# Design review: a minibinder for a Bacillota glyoxalase superfamily protein

The binder covers a stretch of β-sheet, with its neighboring loops and short helical segments, on a Glyoxalase/Bleomycin resistance protein/Dioxygenase superfamily protein from Bacillota. This surface mixes charged side chains with aromatic and aliphatic ones. All structures and outcomes here are computed predictions, and real binding may differ.

Target sequence: MENQIGFEGFIQIAIVVDDIGKAAETWANLFGVPVPEIRVQLPSHNPDLTYRGQPAYYGLKLAVIRAGGFVIELHEPDERPSTFREFLDKHGNGVHHLGFQVGERRDAVVGELEKMGYAMRTIGYYPGSSWTIVDSEDDLGVNLNIKPRA

Starting binder, 76 residues: MDEMTEEFLLSFAKEFFEVKDLIEEDGDFVFSDEKGRGFAIPKKEIKKFFKENSPESPEFLEKLREFLKDYRDGII

The predicted pose of the binder on its target:
Amino acid sequence: MENQIGFEGFIQIAIVVDDIGKAAETWANLFGVPVPEIRVQLPSHNPDLTYRGQPAYYGLKLAVIRAGGFVIELHEPDERPSTFREFLDKHGNGVHHLGFQVGERRDAVVGELEKMGYAMRTIGYYPGSSWTIVDSEDDLGVNLNIKPRA
Amino acid sequence: MDEMTEEFLLSFAKEFFEVKDLIEEDGDFVFSDEKGRGFAIPKKEIKKFFKENSPESPEFLEKLREFLKDYRDGII
């Protein structure tokens, strides 16, 4: 049976937390690795960022924990509207999305998901790549992040 | 960090990451493309990288690529 959209790799588990310093320390201690750096994303770093079809303007703290062939990304949103603030307010700490690489088929995959009725909750960009949060948590139990090839 | 190192970093980022500019912002170097999309690396982490990795080392360029990629990909 053929997949409707397919993917090249499952690469990421992203977790929203209310206190990234505590979470990063706890995760690092559990795995016996150094506490990851807390990184800050400013709105100026992603001028084309959208959230629910509108330009978005928010700050986000991130930490990256490498676990074998996957990354665990921790996200702490600021108080402004975003997919991560929405999640934290609705659910508390939890898994926000699973990340997939779909290569050069990114536009086709997003188009097929839209035809299936999934909204692109948020779209952001960085040099040479992008990320797209698919609003799938009600159907799939988790949102998807669709990325081209890294 | 001196001007030659910054010029080298920008040249490297232009070649491998579609970066156009490198600017300093609040203790970070911000690598940005022609549309203003960017990623930031703290200057202290760049200094640490150069302390820990000699430019004369045969694996230096691959380690530098991985170092920059880690910050770019750690956006979301």

The binder meets the target mainly through its own small sheet, its third helix and its C-terminal tail. Each design alters the parent, meaning the best binder so far, and changes written with an arrow always belong to the binder.

## The sheet and third helix

The first design combines V30→S and F31→Y in strand 2 with Y71→I in helix 3. V30 and F31 only graze target H45 and P127, respectively, while Y71 hydrogen-bonds to target E37 and rests against E37 and R39. The calculation strongly disfavors the design and cannot place it reliably. Isoleucine cannot supply tyrosine's hydrogen bond, though the strand changes could also disturb the binder's fold.

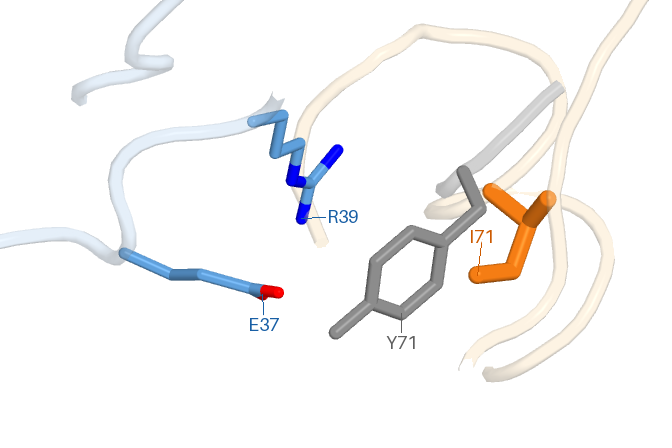
Y71→I overlaid on the parent's pose, with the old side chain gray, the new one orange, and target E37 and R39 blue. Only one of the repeated predictions is pictured each time, with dashes for its possible hydrogen bonds; only those that persist from model to model count as bonds in the text.

Next come E18→S in a loop, R37→H in strand 3 and I75→Q in the tail. E18 lies against target G128 and I75 against target Y126. Binder R37 contacts target P47, Y125 and Y126 and forms a salt bridge with D48. The modelled interface improves, and all three changes carry forward. H37 keeps arginine's packing partners and both packs against and hydrogen-bonds to target D48. Q75 adds a hydrogen bond to target Q41 while staying on Y126, and S18 makes only glancing contact. Polar bonding with retained packing may explain the gain, but no single change can be credited.

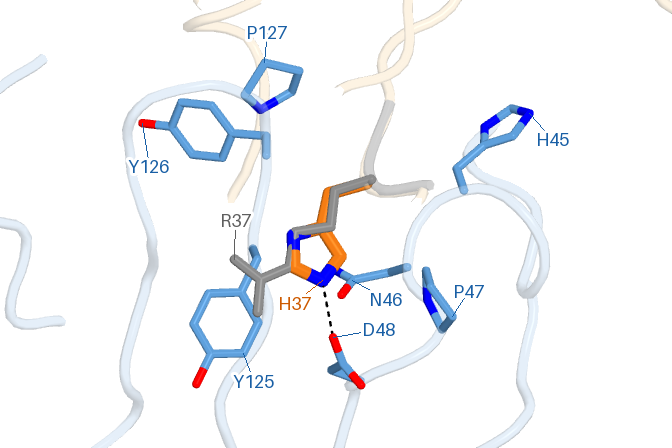
R37→H among target P47, D48, Y125 and Y126.

## The C-terminal tail

I76→V shortens the last residue, which sits in a pocket formed by target L60, H75, F84 and W131 and bonds through its backbone to K147. The predicted effect is positive, and V76 joins the parent. Valine gives up target L60, keeps the other contacts and adds a backbone hydrogen bond to N145. The smaller hydrophobic group may let the chain end settle more comfortably.

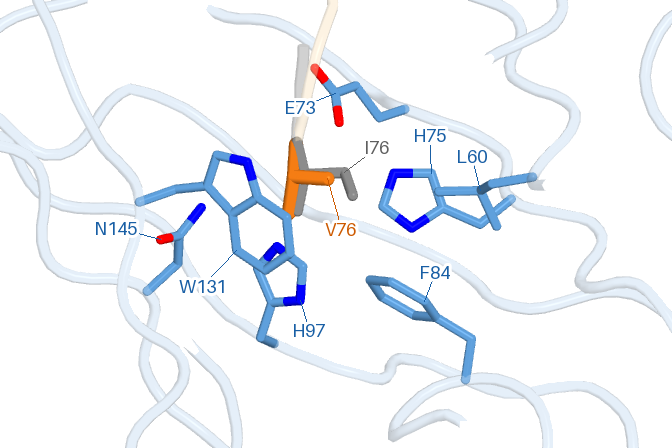
I76→V beside target L60, H75, F84, W131 and N145.

G74→A adds a methyl group where the tail skims target R39, Q41, L62, V64 and E73. The prediction is essentially unchanged, so the parent keeps glycine. Alanine leans on target R39 and makes a backbone hydrogen bond to Q41, but these contacts bring no clear advantage.

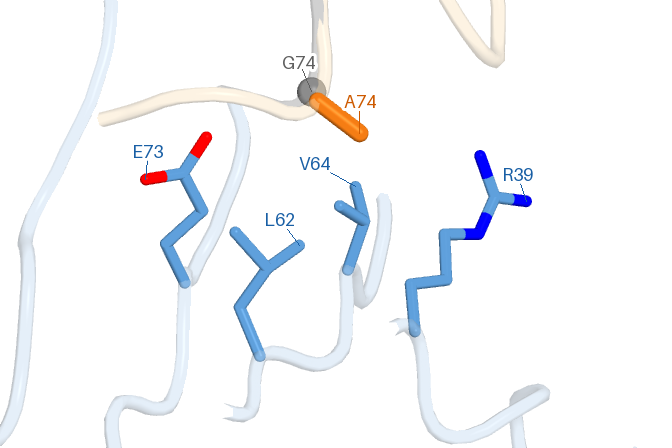
G74→A with target R39, L62, V64 and E73.

## The strands beside target H45 and P127

F17→V, V30→L and G38→S alter a loop, strand 2 and strand 3. F17 brushes target P127 and V30 brushes target H45, while G38 shares a backbone-to-backbone hydrogen bond with H45. The modelled interface deteriorates sharply. V17 and L30 remain marginal, and S38 loses the backbone bond. Binder E25 also loses its bond to target H45, and Y71 leaves target E37. A side chain at position 38 may obstruct the close approach of the two backbones, although the other changes could contribute.

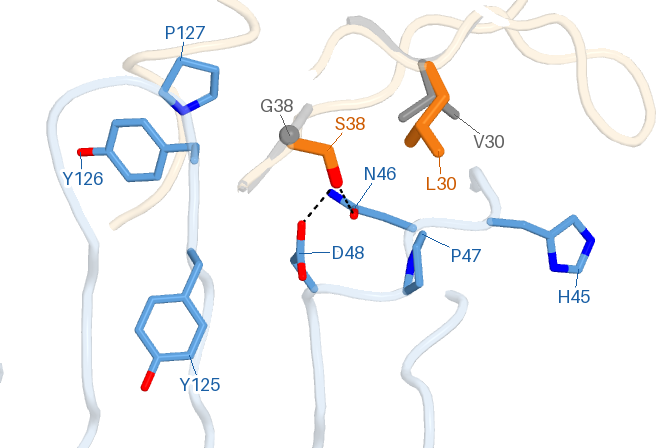
G38→S and V30→L near target H45, Y126 and P127, with the parent overlaid on the new pose.

F31→G removes a strand 2 ring that scarcely reaches target P127. By the model, this design is far less likely to bind, and no dependable pose emerges. So faint a contact does not explain the result. Phenylalanine may instead support the binder's own fold, which flexible glycine would do poorly.

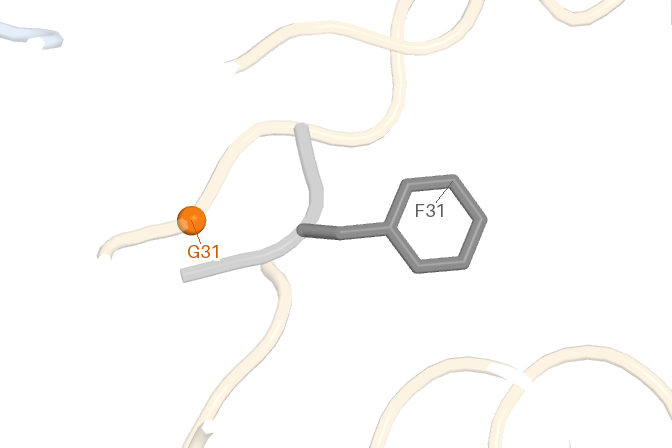
F31→G on the parent's pose, with no target residue near enough to draw.

## Where the tail and sheet meet the target

V30→F and G36→P in the sheet accompany Q75→L in the tail. V30 lightly touches target H45, as G36 does S44, H45 and P47. Binder Q75 lies on target Y126 and bonds to Q41 through both backbone and side chain. The predicted effect is strongly negative, leaving the binder's position unresolved. Leucine cannot make the side-chain bond, proline may distort the strand, and phenylalanine may crowd its neighbors; their effects cannot be separated.

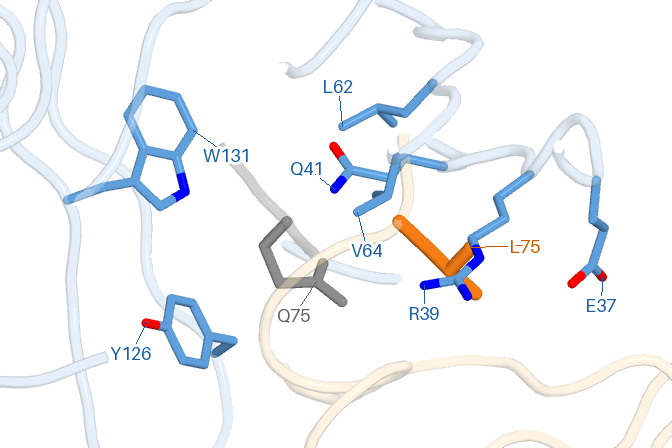
Q75→L on the parent's pose, near target Q41, Y126 and W131.

G74→R puts a long, positive side chain where glycine makes passing contact with target R39, V64 and their neighbors. The calculation rates it about level with the parent, which is retained. R74 forms a salt bridge with target E37, packs against V64 and bonds through its backbone to Q41. Elsewhere, binder D28 and P42 engage target R39, binder V30 meets target H45, and binder E45 no longer sits near the like-charged target E37. However, binder D70 loses its backbone bond and salt bridge to R39, so gains and losses may cancel.

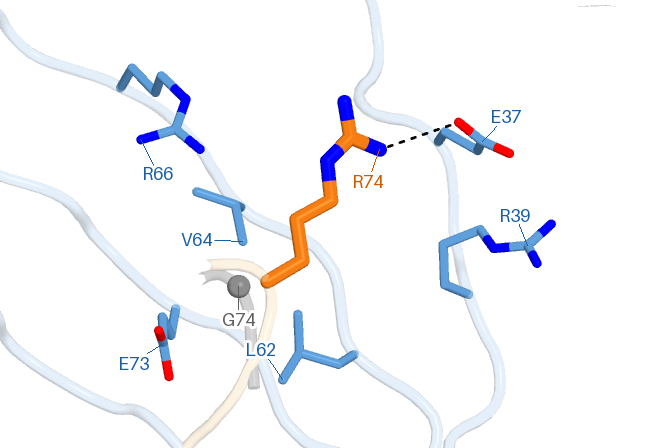
G74→R with target E37, R39, V64 and R66.

The next design makes A40→G, D70→A and V76→I. A40 in strand 3 grazes target H45, and V76 occupies the terminal pocket. D70 in helix 3 forms salt bridges with target R39 and R66, plus a backbone bond to R39. The set is predicted to destabilize the complex greatly, and it yields no trustworthy placement. Removing the acid that pairs with those arginines is a plausible cause, though a looser strand or the larger terminal residue may share the blame.

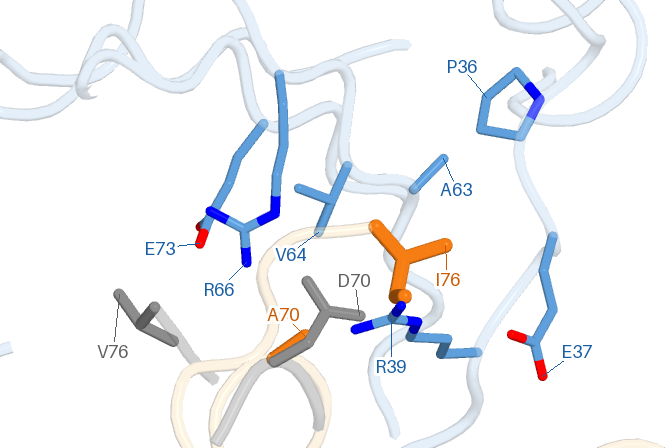
V76→I and D70→A on the parent's pose, with target E37, R39, R66 and E73.

## The sheet face and adjoining helix

G38→I, made alone, replaces the glycine whose backbone pairs with target H45. It is heavily disfavored by the calculation. Isoleucine packs against H45, but the backbone bond disappears. Binder E25 loses its bond to that histidine, H37 its packing on target D48, and V76 its bond to target N145. Together with the earlier serine design, this suggests that the backbone pairing leaves little room for a side chain.

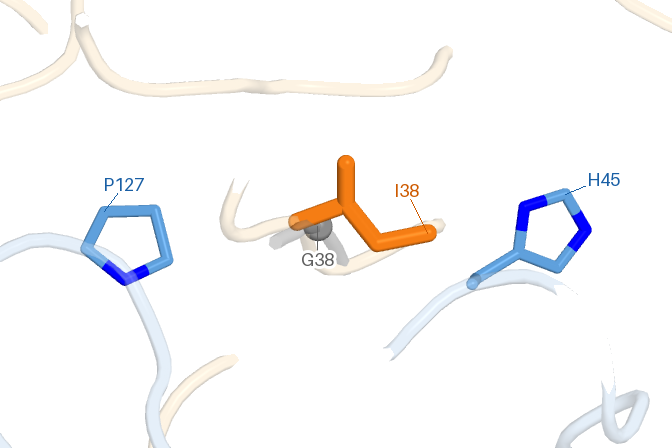
G38→I beside target H45 and P127.

D33→R reverses the charge of a strand 2 residue resting on target P127. The model finds binding much less likely and offers no reliable arrangement of the chains. Arginine may be too long for this spot, or the aspartate may help organize the binder's own sheet.

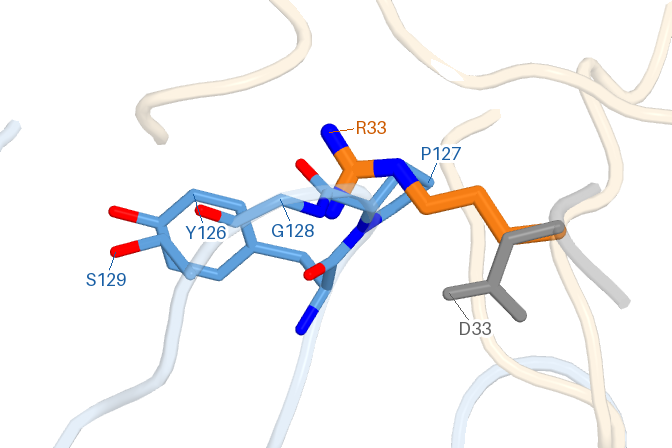
D33→R on the parent's pose, near target Y126, P127, G128 and S129.

D33→W is then combined with Y71→D and D73→Y in helix 3. In the parent, D33 contacts target P127, Y71 engages target E37 and R39, and D73 only skirts target E73, Y126, K147 and A150. The predicted effect is large and negative, with the pose too uncertain to assign contacts. Tryptophan, like arginine, may be too bulky at position 33, and an acid at 71 could repel target E37.

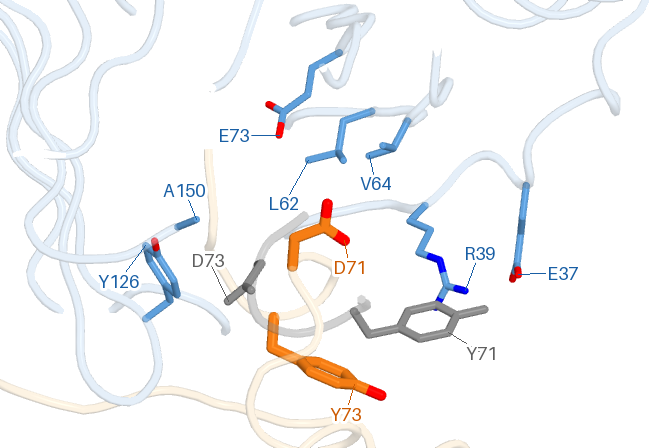
Y71→D and D73→Y with target E37, R39, E73, Y126 and A150.

H37→I and F39→Y in strand 3 come with E45→A in helix 2. Binder H37 nestles among target P47, D48, Y125 and Y126, binder F39 rests on target P127, and binder E45 lies near target E37. The calculation disfavors the combination by a wide margin and settles on no clear pose. Any relief of charge repulsion is apparently outweighed, perhaps by losing histidine's hydrogen bond to D48 or by burying tyrosine's hydroxyl.

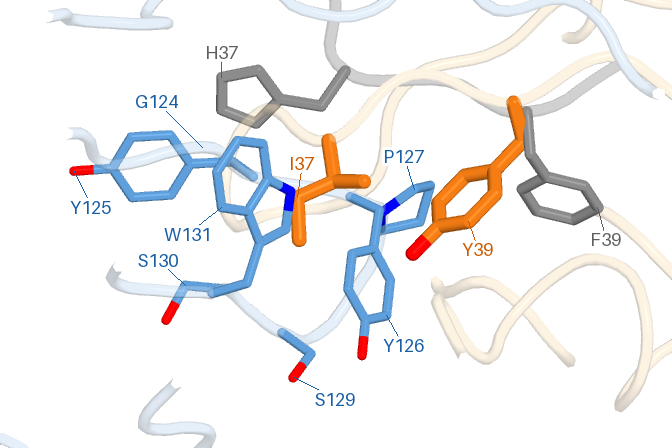
H37→I and F39→Y on the parent's pose, near target Y125, Y126, P127 and W131.

## The junction of helix and tail

F29→L, D73→S and G74→T change residues with little hold on the target. F29 in strand 2 has no consistent partner, D73 brushes target K147 and A150 among others, and G74 skims the patch around target R39 and V64. The changes are predicted to stabilize the complex, and this design becomes the parent. S73 bonds through its backbone to target K147 and also hydrogen-bonds to the backbone of A150. T74 bonds to target R39 and packs against V64, while binder S18 settles onto target P127. Small hydroxyl side chains seem to suit this junction, although L29 could also help within the binder.

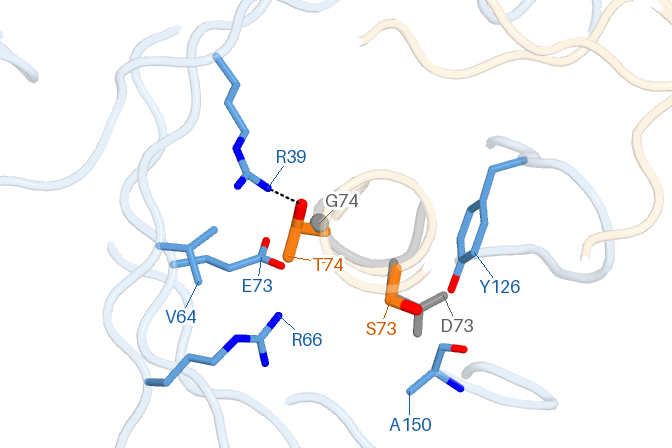
G74→T and D73→S with target R39, V64, E73 and A150.

V76→I now restores the original terminal residue on its own, where valine contacts target H75, F84 and W131 and bonds to N145 and K147. The modelled interface deteriorates, so valine stays. Isoleucine keeps all these contacts and regains target L60, but the backbone of binder Q75 trades its bond to target Q41 for one to W131. Valine is thus preferred in two backgrounds. Since isoleucine keeps the N145 bond here, the likelier reason is that extra bulk shifts the tail.

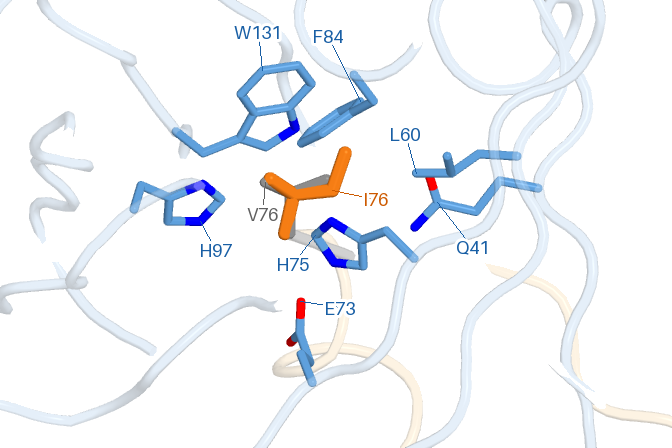
V76→I among target Q41, L60, H75, F84 and W131.

D70→H, Y71→N and R72→E rewrite consecutive residues of helix 3. D70 pairs with target R39 and R66, Y71 contacts target E37 and R39, and R72 lies on target Y126 and bonds to the backbone of A150. By the model, binding becomes far less likely. H70 has no lasting contact, N71 bonds to target R39, and E72 hardly reaches Y126 and P127. Binder S73 loses its bonds to target K147 and A150. Gains elsewhere, including binder P42 and T74 packing on target R39, apparently cannot replace the helix's charge pairing and aromatic packing.

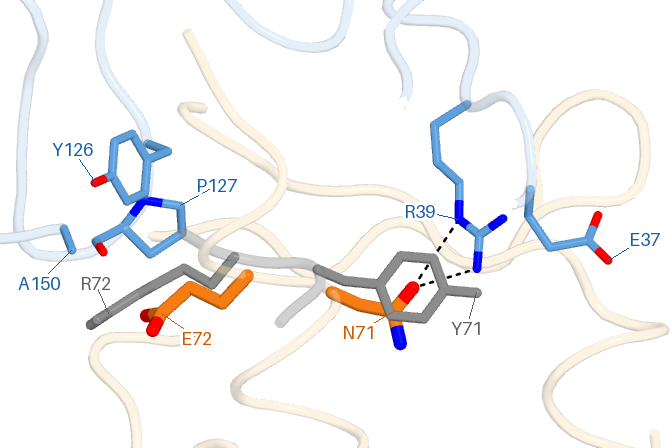
R72→E and Y71→N with target E37, R39, Y126, P127 and A150.

## The whole interface

The best design carries E18→S, F29→L, R37→H, D73→S, G74→T, I75→Q and I76→V. The calculation strongly favors it over the starting binder and models its interface with confidence.

Final sequence: MDEMTEEFLLSFAKEFFSVKDLIEEDGDLVFSDEKGHGFAIPKKEIKKFFKENSPESPEFLEKLREFLKDYRSTQV

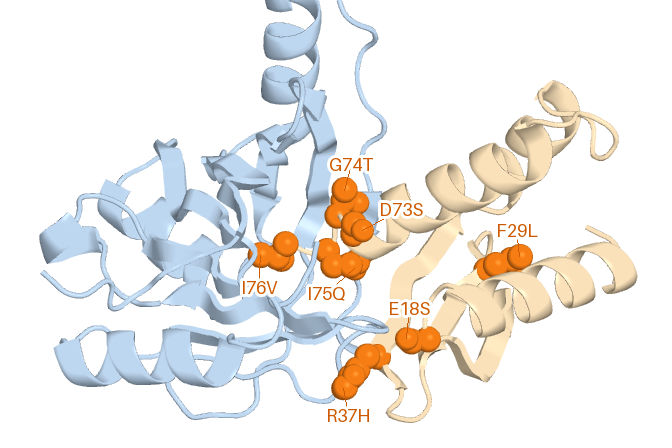
The final complex, with the target pale blue, the binder pale orange, and side chains that differ from the start as orange spheres.

On the binder's sheet, the predictions favor glycine at 38 for backbone pairing with target H45. The preferred design also has histidine at 37, which combines packing with a bond to target D48, and D33 and F39 against target P127. Arginine at 33 and glycine at 31 are each strongly disfavored, even though F31 hardly meets the target.

In helix 3, the predictions favor keeping an acid at 70 for target R39 and R66, tyrosine at 71 for target E37, and arginine at 72 along target Y126. Small hydroxyl residues at 73 and 74 and a glutamine at 75, bonding to target Q41, continue the interface. These preferences rest on grouped changes, whereas the preference for valine over isoleucine in the pocket at 76 is tested directly. By the model, the things to avoid are bulk where backbones meet, removal of likely supports of the fold, and new contacts gained at the expense of existing hydrogen bonds and salt bridges.